# Editing a nanobody against bacterial large ribosomal subunit protein bL21

Target, bL21: MKYAIVESGGKQYKAVEGSAIEVDRLSNQPGDQVTLDTVLLVVEDDKVLVGKPTVKGAQVKTTVEEHIKGKKIVVFKYRPKKRIRVKTGHRQQYTRLKVDSILVE

Starting nanobody, numbered sequentially: QVQLVESGGGLVQAGGSLRLSCAASGRTSSIYAMGWFRRAPGKEREFVATIVLSSGITFYTDSVKGRFTISRDHAKNTVSLQMNSLRPEDTAVYYCAAGLDDPDNDYAATISYWGQGTRVTVSA

Computed backbone of the complex, before any changes:
Amino acid sequence: MKYAIVESGGKQYKAVEGSAIEVDRLSNQPGDQVTLDTVLLVVEDDKVLVGKPTVKGAQVKTTVEEHIKGKKIVVFKYRPKKRIRVKTGHRQQYTRLKVDSILVE
Amino acid sequence: QVQLVESGGGLVQAGGSLRLSCAASGRTSSIYAMGWFRRAPGKEREFVATIVLSSGITFYTDSVKGRFTISRDHAKNTVSLQMNSLRPEDTAVYYCAAGLDDPDNDYAATISYWGQGTRVTVSA
Repeated sequence: MKYAIVESGGKQYKAVEGSAIEVDRLSNQPGDQVTLDTVLLVVEDDKVLVGKPTVKGAQVKTTVEEHIKGKKIVVFKYRPKKRIRVKTGHRQQYTRLKVDSILVE
Repeated sequence: QVQLVESGGGLVQAGGSLRLSCAASGRTSSIYAMGWFRRAPGKEREFVATIVLSSGITFYTDSVKGRFTISRDHAKNTVSLQMNSLRPEDTAVYYCAAGLDDPDNDYAATISYWGQGTRVTVSA
């Protein structure tokens, strides 16, 4: 089994070769290829590499599958100067990336 | 040259907590990172958590984020894994692991040392 821990948008994800991860929304279109090169840790069978701080030369090659909206939440805002209460809806957007391969130089 | 000894495993009910400890001995000043891996019955060994000893930077597998916390005790060369909100799927043998700092290798630190493992069983 081959997987990596990658950082995208300040968050960490476990990218398993042949599976998918859901990261914060990217500007890329479905079908685009995206390379994640901030790789913090790589596991390949019994070998484990820990980055210093990243694993230099490691890349996770992905393909954008789709963009997904998360569960709708209600954002409550209080505006003291106007003395009113505002409720707004919000859905966090995500991009699903197919993990095509994990390359380590 | 480095020996790792785990402790703290046992049987616990779902929703409970355990704290694992790993004491390092030998040439411990060379250790760059320590961490925890686990092997559940019928599965491959998987990454759980790692801490870089000098910086305190931590990494976690997704399934344990928010429930497990890895920490270090510089004075005792000990790394601990606090496991909260345990689930039956956390049942596994947990292994302490260590990677040495090689100042001639800027690319990565390789995990080269493994403990004997400590069993954690989470009952439903």

Nothing was measured in the lab: all structures and outcomes here are computer predictions.

## Step 1: Tyr32Gln and Tyr107Arg

No effect on affinity was expected from Tyr32Gln with Tyr107Arg. In CDR1, Tyr32 had hydrogen-bonded to the backbone of target Gly51 and rested against Lys52, which glutamine only grazed. In CDR3, arginine traded contact with target Lys56 for Glu105, and binder Asp102 lost its hydrogen bond to target Lys52. Gains may have balanced losses, and neither edit was kept.

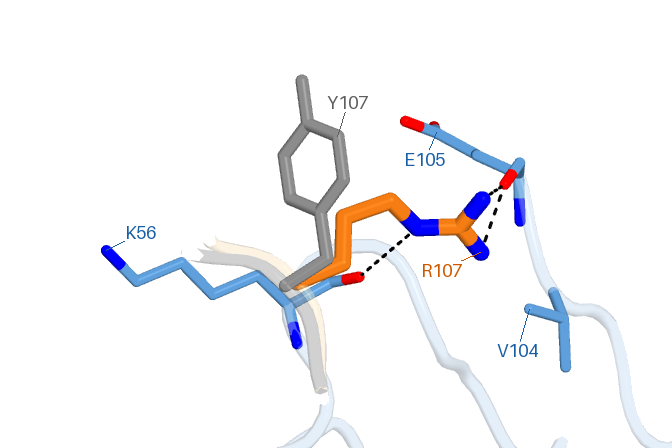
Tyr107Arg, with the old side chain gray, the new one orange, and target Lys56, Val104 and Glu105 blue. The close-ups each come from a single predicted structure, whose polar contacts are dashed; the discussion ignores those that don't recur across predictions.

## Step 2: Thr50Ser and Ala108Tyr

With Thr50Ser and Ala108Tyr, predicted binding was essentially unchanged from the start. In CDR2, serine retained a faint contact with target Leu41 but lost another with target Val50. In CDR3, tyrosine lay against target Leu49 and Val55, as alanine had. The pair was set aside.

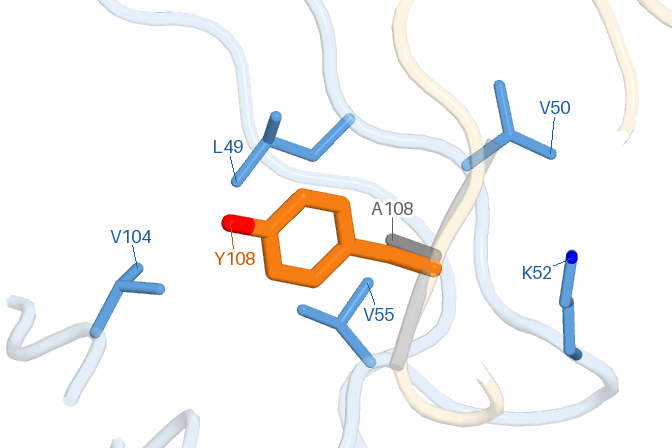
Ala108Tyr beside target Leu49, Val55 and Val104.

## Step 3: Tyr32Asp and Ala109Trp

Tyr32Asp and Ala109Trp were predicted to leave the binder holding the target less tightly. Tyr32 had contacted target Gly51 and Lys52, while the backbone of Ala109 in CDR3 paired with target Val50. The variant could not be placed reliably, so a missing ring or crowding by tryptophan remained only possible causes.

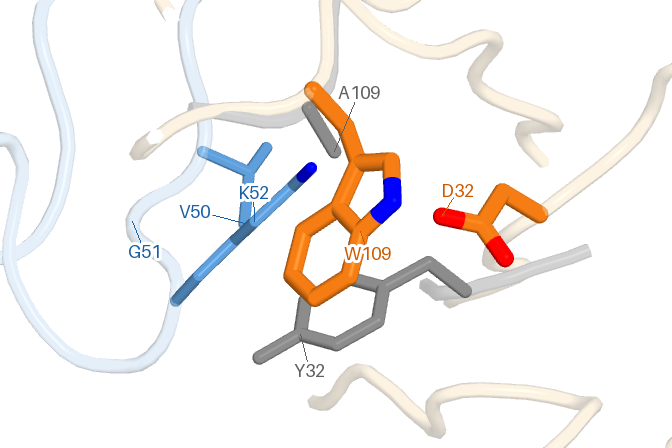
Ala109Trp and Tyr32Asp near target Val50, Gly51 and Lys52.

## Step 4: Phe59Asn and Tyr107Trp

Once Phe59Asn and Tyr107Trp were introduced, the nanobody became a weaker predicted binder. Phe59 in CDR2 had covered target Leu40, and Tyr107 had lain along target Lys56. Small, polar asparagine is a poor partner for leucine, but the new binding geometry was uncertain and neither edit was tested alone.

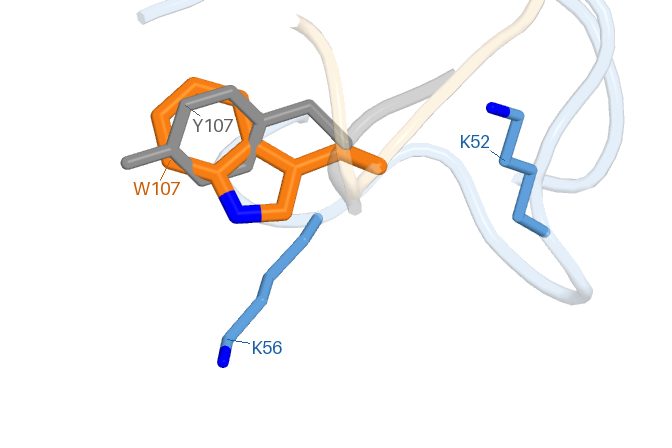
Tyr107Trp with target Lys52 and Lys56.

## Step 5: Tyr107Gln and Ala109Leu

As a result of Tyr107Gln and Ala109Leu, computed affinity decreased. The original residues had formed backbone hydrogen bonds with target Lys56 and Val50, respectively. Side chains can disturb such bonds by reshaping a loop, although no dependable model showed whether that happened here.

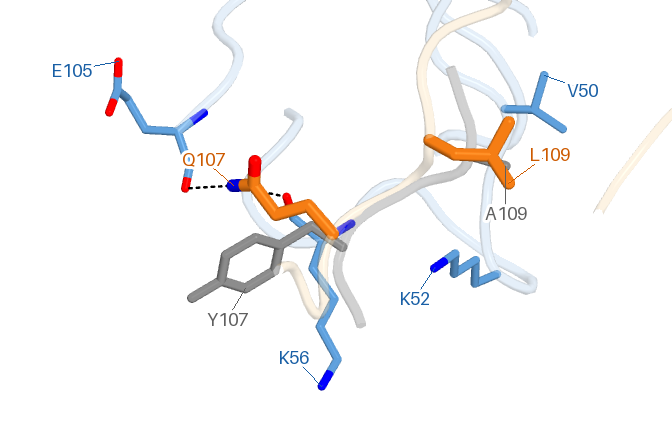
Ala109Leu and Tyr107Gln among target Val50, Lys52, Lys56 and Glu105.

## Step 6: Phe59Gln and Thr110Trp

The predicted effect of Phe59Gln with Thr110Trp on affinity was detrimental. Phe59 had met target Leu40, and Thr110 in CDR3 had met target Leu49. The new contacts were unresolved, but glutamine may have sacrificed nonpolar packing, or tryptophan may have been too bulky.

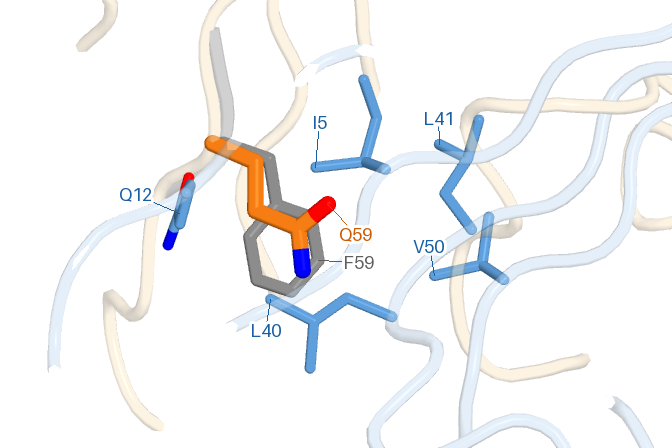
Phe59Gln, laid onto the earlier design's pose, near target Ile5, Gln12, Leu40 and Leu41.

## Step 7: Asp101Tyr

With Asp101Tyr, modelled binding weakened relative to the start, still the best design so far. This CDR3 aspartate had formed a salt bridge with target Lys52, which neutral tyrosine cannot do. The variant's placement was uncertain, but a loss from this lone edit suggested that the charge pair mattered.

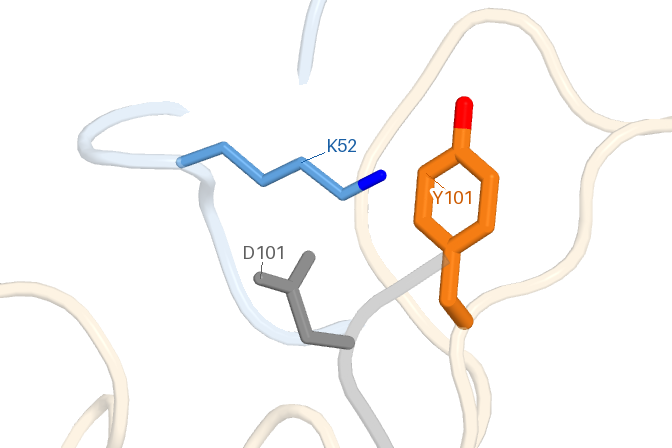
Asp101Tyr next to target Lys52.

## Step 8: Ala108Tyr

Ala108Tyr was predicted to leave the binder gripping the target more tightly. Tyrosine met the same target residues as alanine, Leu49 and Val55, but its ring presumably covered more of their nonpolar surface. In hindsight, Thr50Ser may have masked this benefit in step 2. Tyr108 was carried forward.

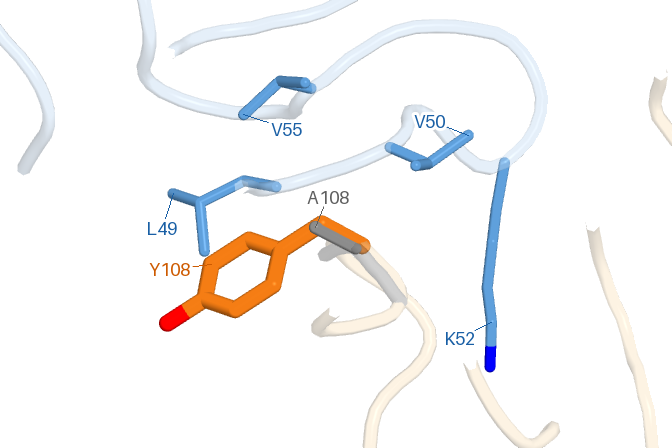
Ala108Tyr with target Leu49, Val50, Lys52 and Val55.

## Step 9: Tyr108Ala and Thr110Val

Once Tyr108Ala and Thr110Val were made, the nanobody became a weaker binder in the prediction. Alanine still reached target Leu49 and Val55, and valine settled against Leu49, which threonine had only skimmed in the best design so far. Binder Phe59 and Ala109 also gained contacts with target Gln12 and Lys52, respectively. These additions apparently could not make up for the tyrosine ring, and both edits were dropped.

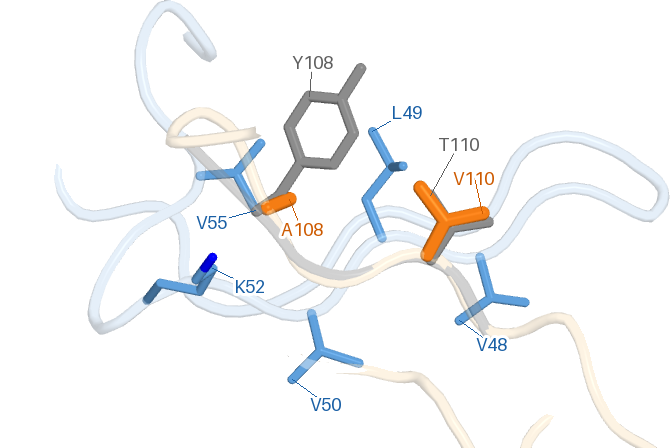
Tyr108Ala and Thr110Val beside target Val48, Leu49 and Val55.

## Step 10: Thr50Phe and Ala109Trp

Expected affinity fell as a result of Thr50Phe and Ala109Trp. Binder Thr50 had lightly touched target Leu41, and Ala109 had paired with the backbone of target Val50. No reliable complex emerged. Both variants containing Trp109 fared poorly, hinting at limited room, though each carried another edit.

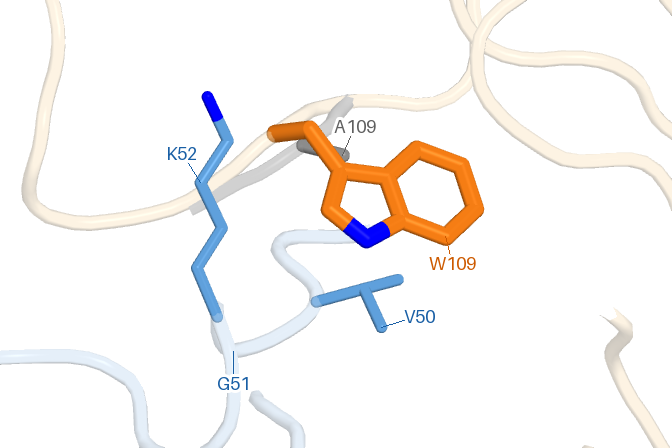
Ala109Trp by target Val50, Gly51 and Lys52.

## Step 11: Thr58Val and Tyr108Leu

The computed effect of Thr58Val with Tyr108Leu on affinity was strongly detrimental. Thr58 in CDR2 had only brushed target Gln12, whereas Tyr108 had covered target Leu49 and Val55. Branched leucine may fit that patch less well than a flat ring, but the variant had no trustworthy placement, and Thr58Val could also have contributed.

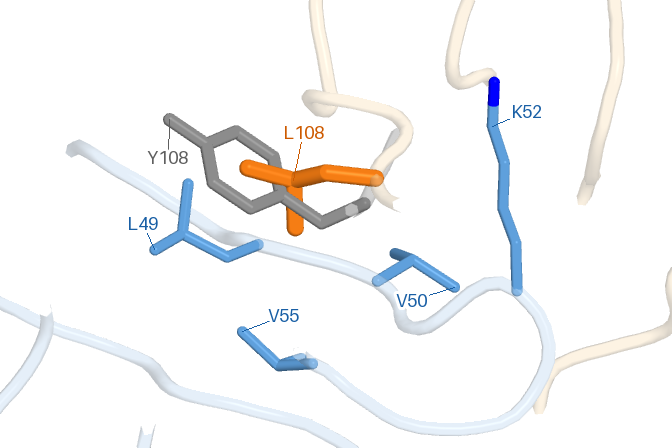
Tyr108Leu near target Leu49 and Val55.

## Step 12: Tyr107Lys and Ala109Val

With Tyr107Lys and Ala109Val, predicted binding improved over the best design so far. Lysine preserved the backbone bond and packing with target Lys56. Valine kept the backbone bond to target Val50 and added contact with Lys52, perhaps filling space without the bulk of leucine or tryptophan. A like-charge approach between binder Glu44 and target Asp45 also disappeared. The edits could not be credited separately, and both were kept.

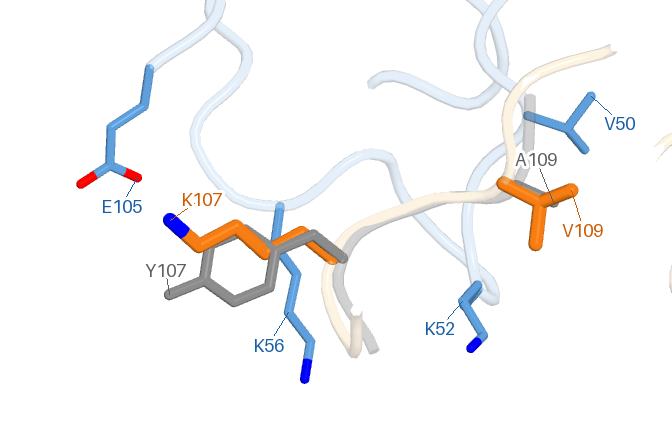
Tyr107Lys and Ala109Val with target Val50, Lys52, Lys56 and Glu105.

## Step 13: Lys107Trp and Tyr108Ile

Lys107Trp and Tyr108Ile were expected to leave the binder attached far less tightly. Lys107 had paired with target Lys56, and Tyr108 had rested on target Leu49 and Val55. Their replacements could not be positioned with confidence. The result echoed step 11, where a branched side chain also replaced the ring, but Trp107 had appeared in a losing pair too.

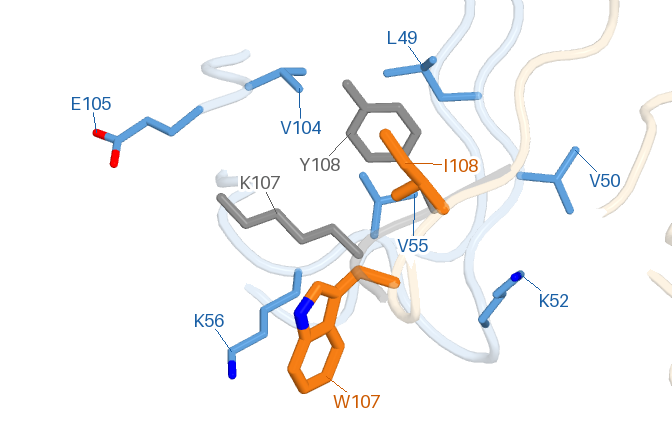
Lys107Trp and Tyr108Ile among target Leu49, Val55, Lys56 and Glu105.

## Step 14: Lys107Glu and Thr110Met

Once Lys107Glu and Thr110Met were in place, the nanobody was modelled as a weaker binder. Glutamate retained lysine's contacts with target Lys56, while methionine kept target Leu49 and also reached Lys47. These contacts did not explain the loss, but the step showed that placing an acid beside a lysine guarantees no gain.

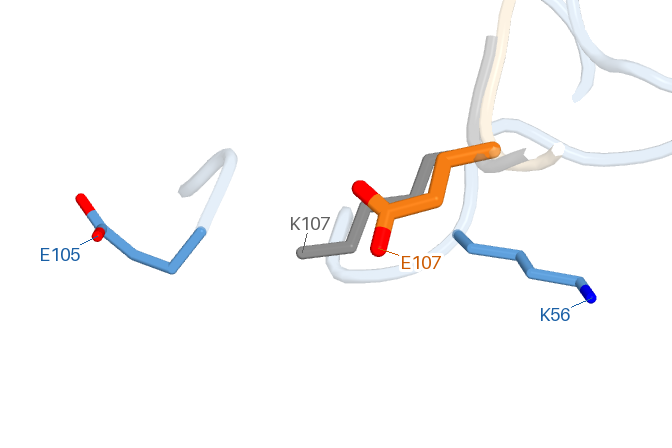
Lys107Glu beside target Lys56 and Glu105.

## Step 15: Thr50Val and Ile111Leu

As a result of Thr50Val and Ile111Leu, predicted affinity increased. Valine, like threonine, only grazed target Leu41 and Val50. In CDR3, leucine preserved the backbone bond to target Val48 and the packing against target Val48 and Val50.

The contacts changed elsewhere. Binder Ala33 gained target Val50, binder Phe37 gained target Asp46, and binder Phe47 left target Tyr3 and Ile5, giving up a hydrogen bond, to reach Val43. The two modest edits may have let the surfaces settle together differently. Both were carried forward.

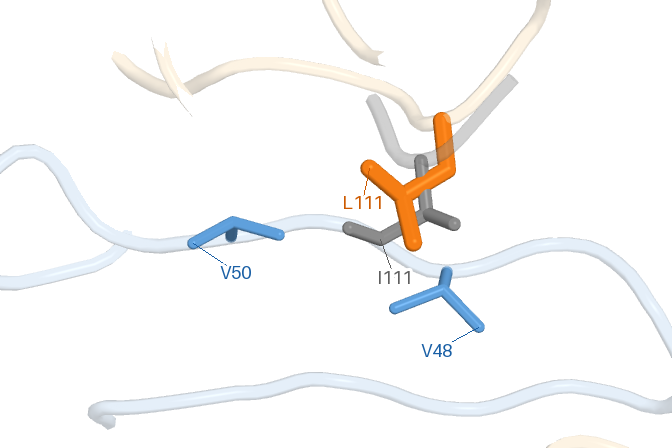
Ile111Leu with target Val48 and Val50.

## Step 16: Asp106Gln

Asp106Gln had no appreciable effect on computed affinity. This CDR3 aspartate had made only glancing contact with target Lys52 and Lys56, and glutamine just brushed Lys52. Unlike Asp101, it had formed no salt bridge, which may explain why its charge was dispensable. The edit was not kept.

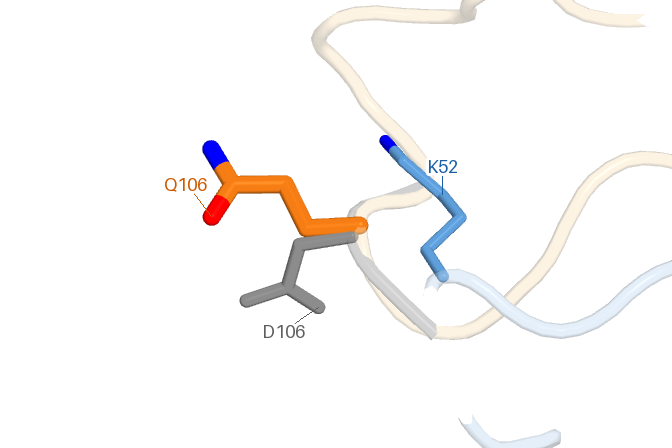
Asp106Gln near target Lys52.

## Step 17: Thr110Glu

With Thr110Glu, expected binding stayed about level with the best design so far. Glutamate maintained contact with target Leu49 and extended to Lys47 without forming a salt bridge. The extra reach seemed to add little, and threonine stayed.

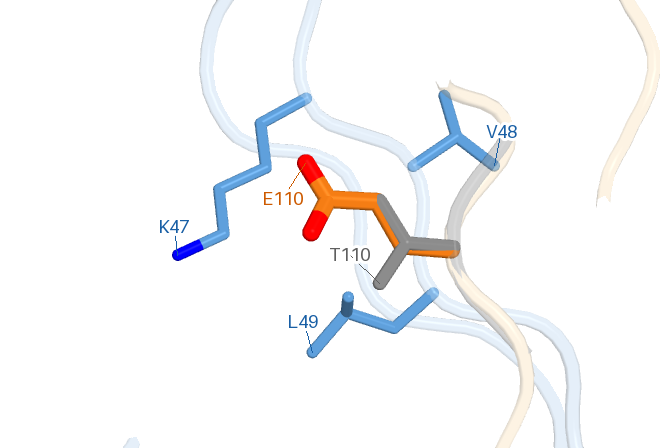
Thr110Glu alongside target Lys47, Val48 and Leu49.

## Step 18: Leu111Met

Leu111Met was predicted to leave the binder with a looser hold. Methionine retained leucine's contacts with target Val48 and Val50. Elsewhere, binder Phe47 regained target Tyr3 but lost Val48, and binder Phe37 and Phe59 lost target Asp46 and Ile5, respectively. The longer, more flexible side chain may have supported the surrounding packing less well, and leucine stayed.

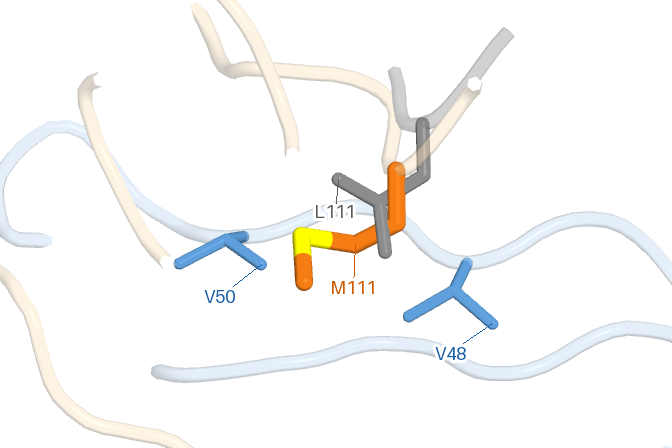
Leu111Met with target Val48 and Val50.

## Step 19: Phe59Gln and Asn105Glu

Once Phe59Gln and Asn105Glu were introduced, the nanobody became a weaker predicted binder. Phe59 had nestled against target Ile5, Leu40 and Leu41, whereas glutamine hydrogen-bonded to target Gln12. In CDR3, Glu105 turned a faint contact with target Lys52 into a backbone hydrogen bond, while binder Phe47 lost target Val48. The new polar bonds apparently did not repay the lost nonpolar packing, and neither edit was kept.

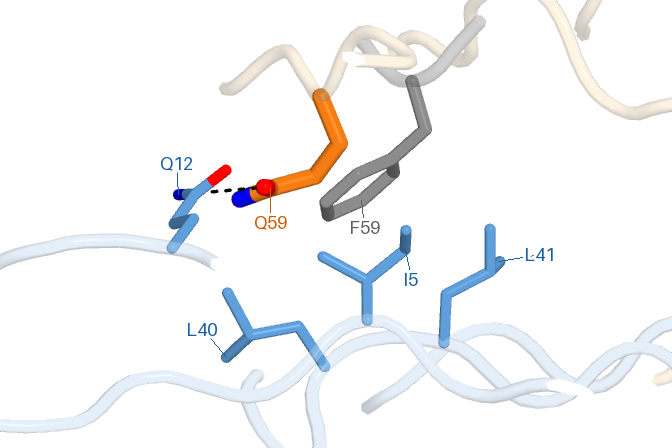
Phe59Gln among target Ile5, Gln12, Leu40 and Leu41.

## The final design

The best design overall came from step 15 and carried Thr50Val, Tyr107Lys, Ala108Tyr, Ala109Val and Ile111Leu. It was predicted to bind far better than the start, with a confidently modelled interface.

Final sequence: QVQLVESGGGLVQAGGSLRLSCAASGRTSSIYAMGWFRRAPGKEREFVAVIVLSSGITFYTDSVKGRFTISRDHAKNTVSLQMNSLRPEDTAVYYCAAGLDDPDNDKYVTLSYWGQGTRVTVSA

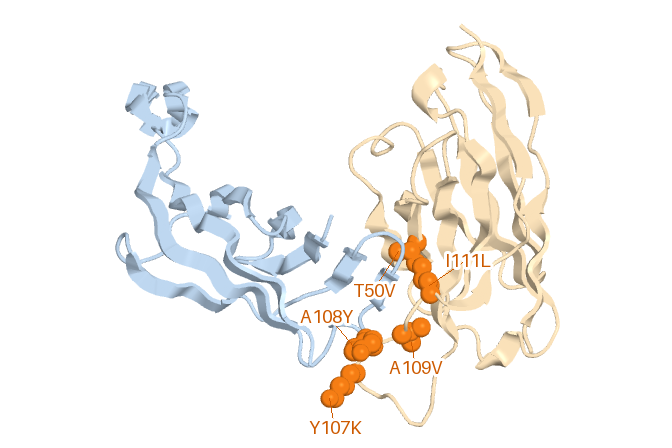
The whole final complex, with the target pale blue, the binder pale orange and side chains that differ from the start as orange spheres.

## What this target wants from a binder

The predictions favored a CDR3 whose backbone at positions 107, 109 and 111 paired with target Lys56, Val50 and Val48, respectively. The best combination placed lysine at 107, compact valine at 109 and leucine at 111, together with valine at binder position 50. The clearest single gain was tyrosine at 108, which finally covered target Leu49, Val55 and Val104.

They also favored keeping aromatic residues on nonpolar target surfaces: binder Phe59 lay over Ile5, Leu40 and Leu41, while framework Phe37 and Phe47, never edited, met Val48. Target Lys52 was best served by an acid at binder position 101, with Tyr32 alongside. Binder Arg45 and Asp62 formed salt bridges with target Asp46 and Lys14, though their importance went untested.

The predictions disfavored tyrosine at 101 and methionine at 111. On the weaker evidence of paired edits, they also argued against polar amides at 59, loss of the ring at 108, leucine or tryptophan at 109, and tryptophan at 107 or 110.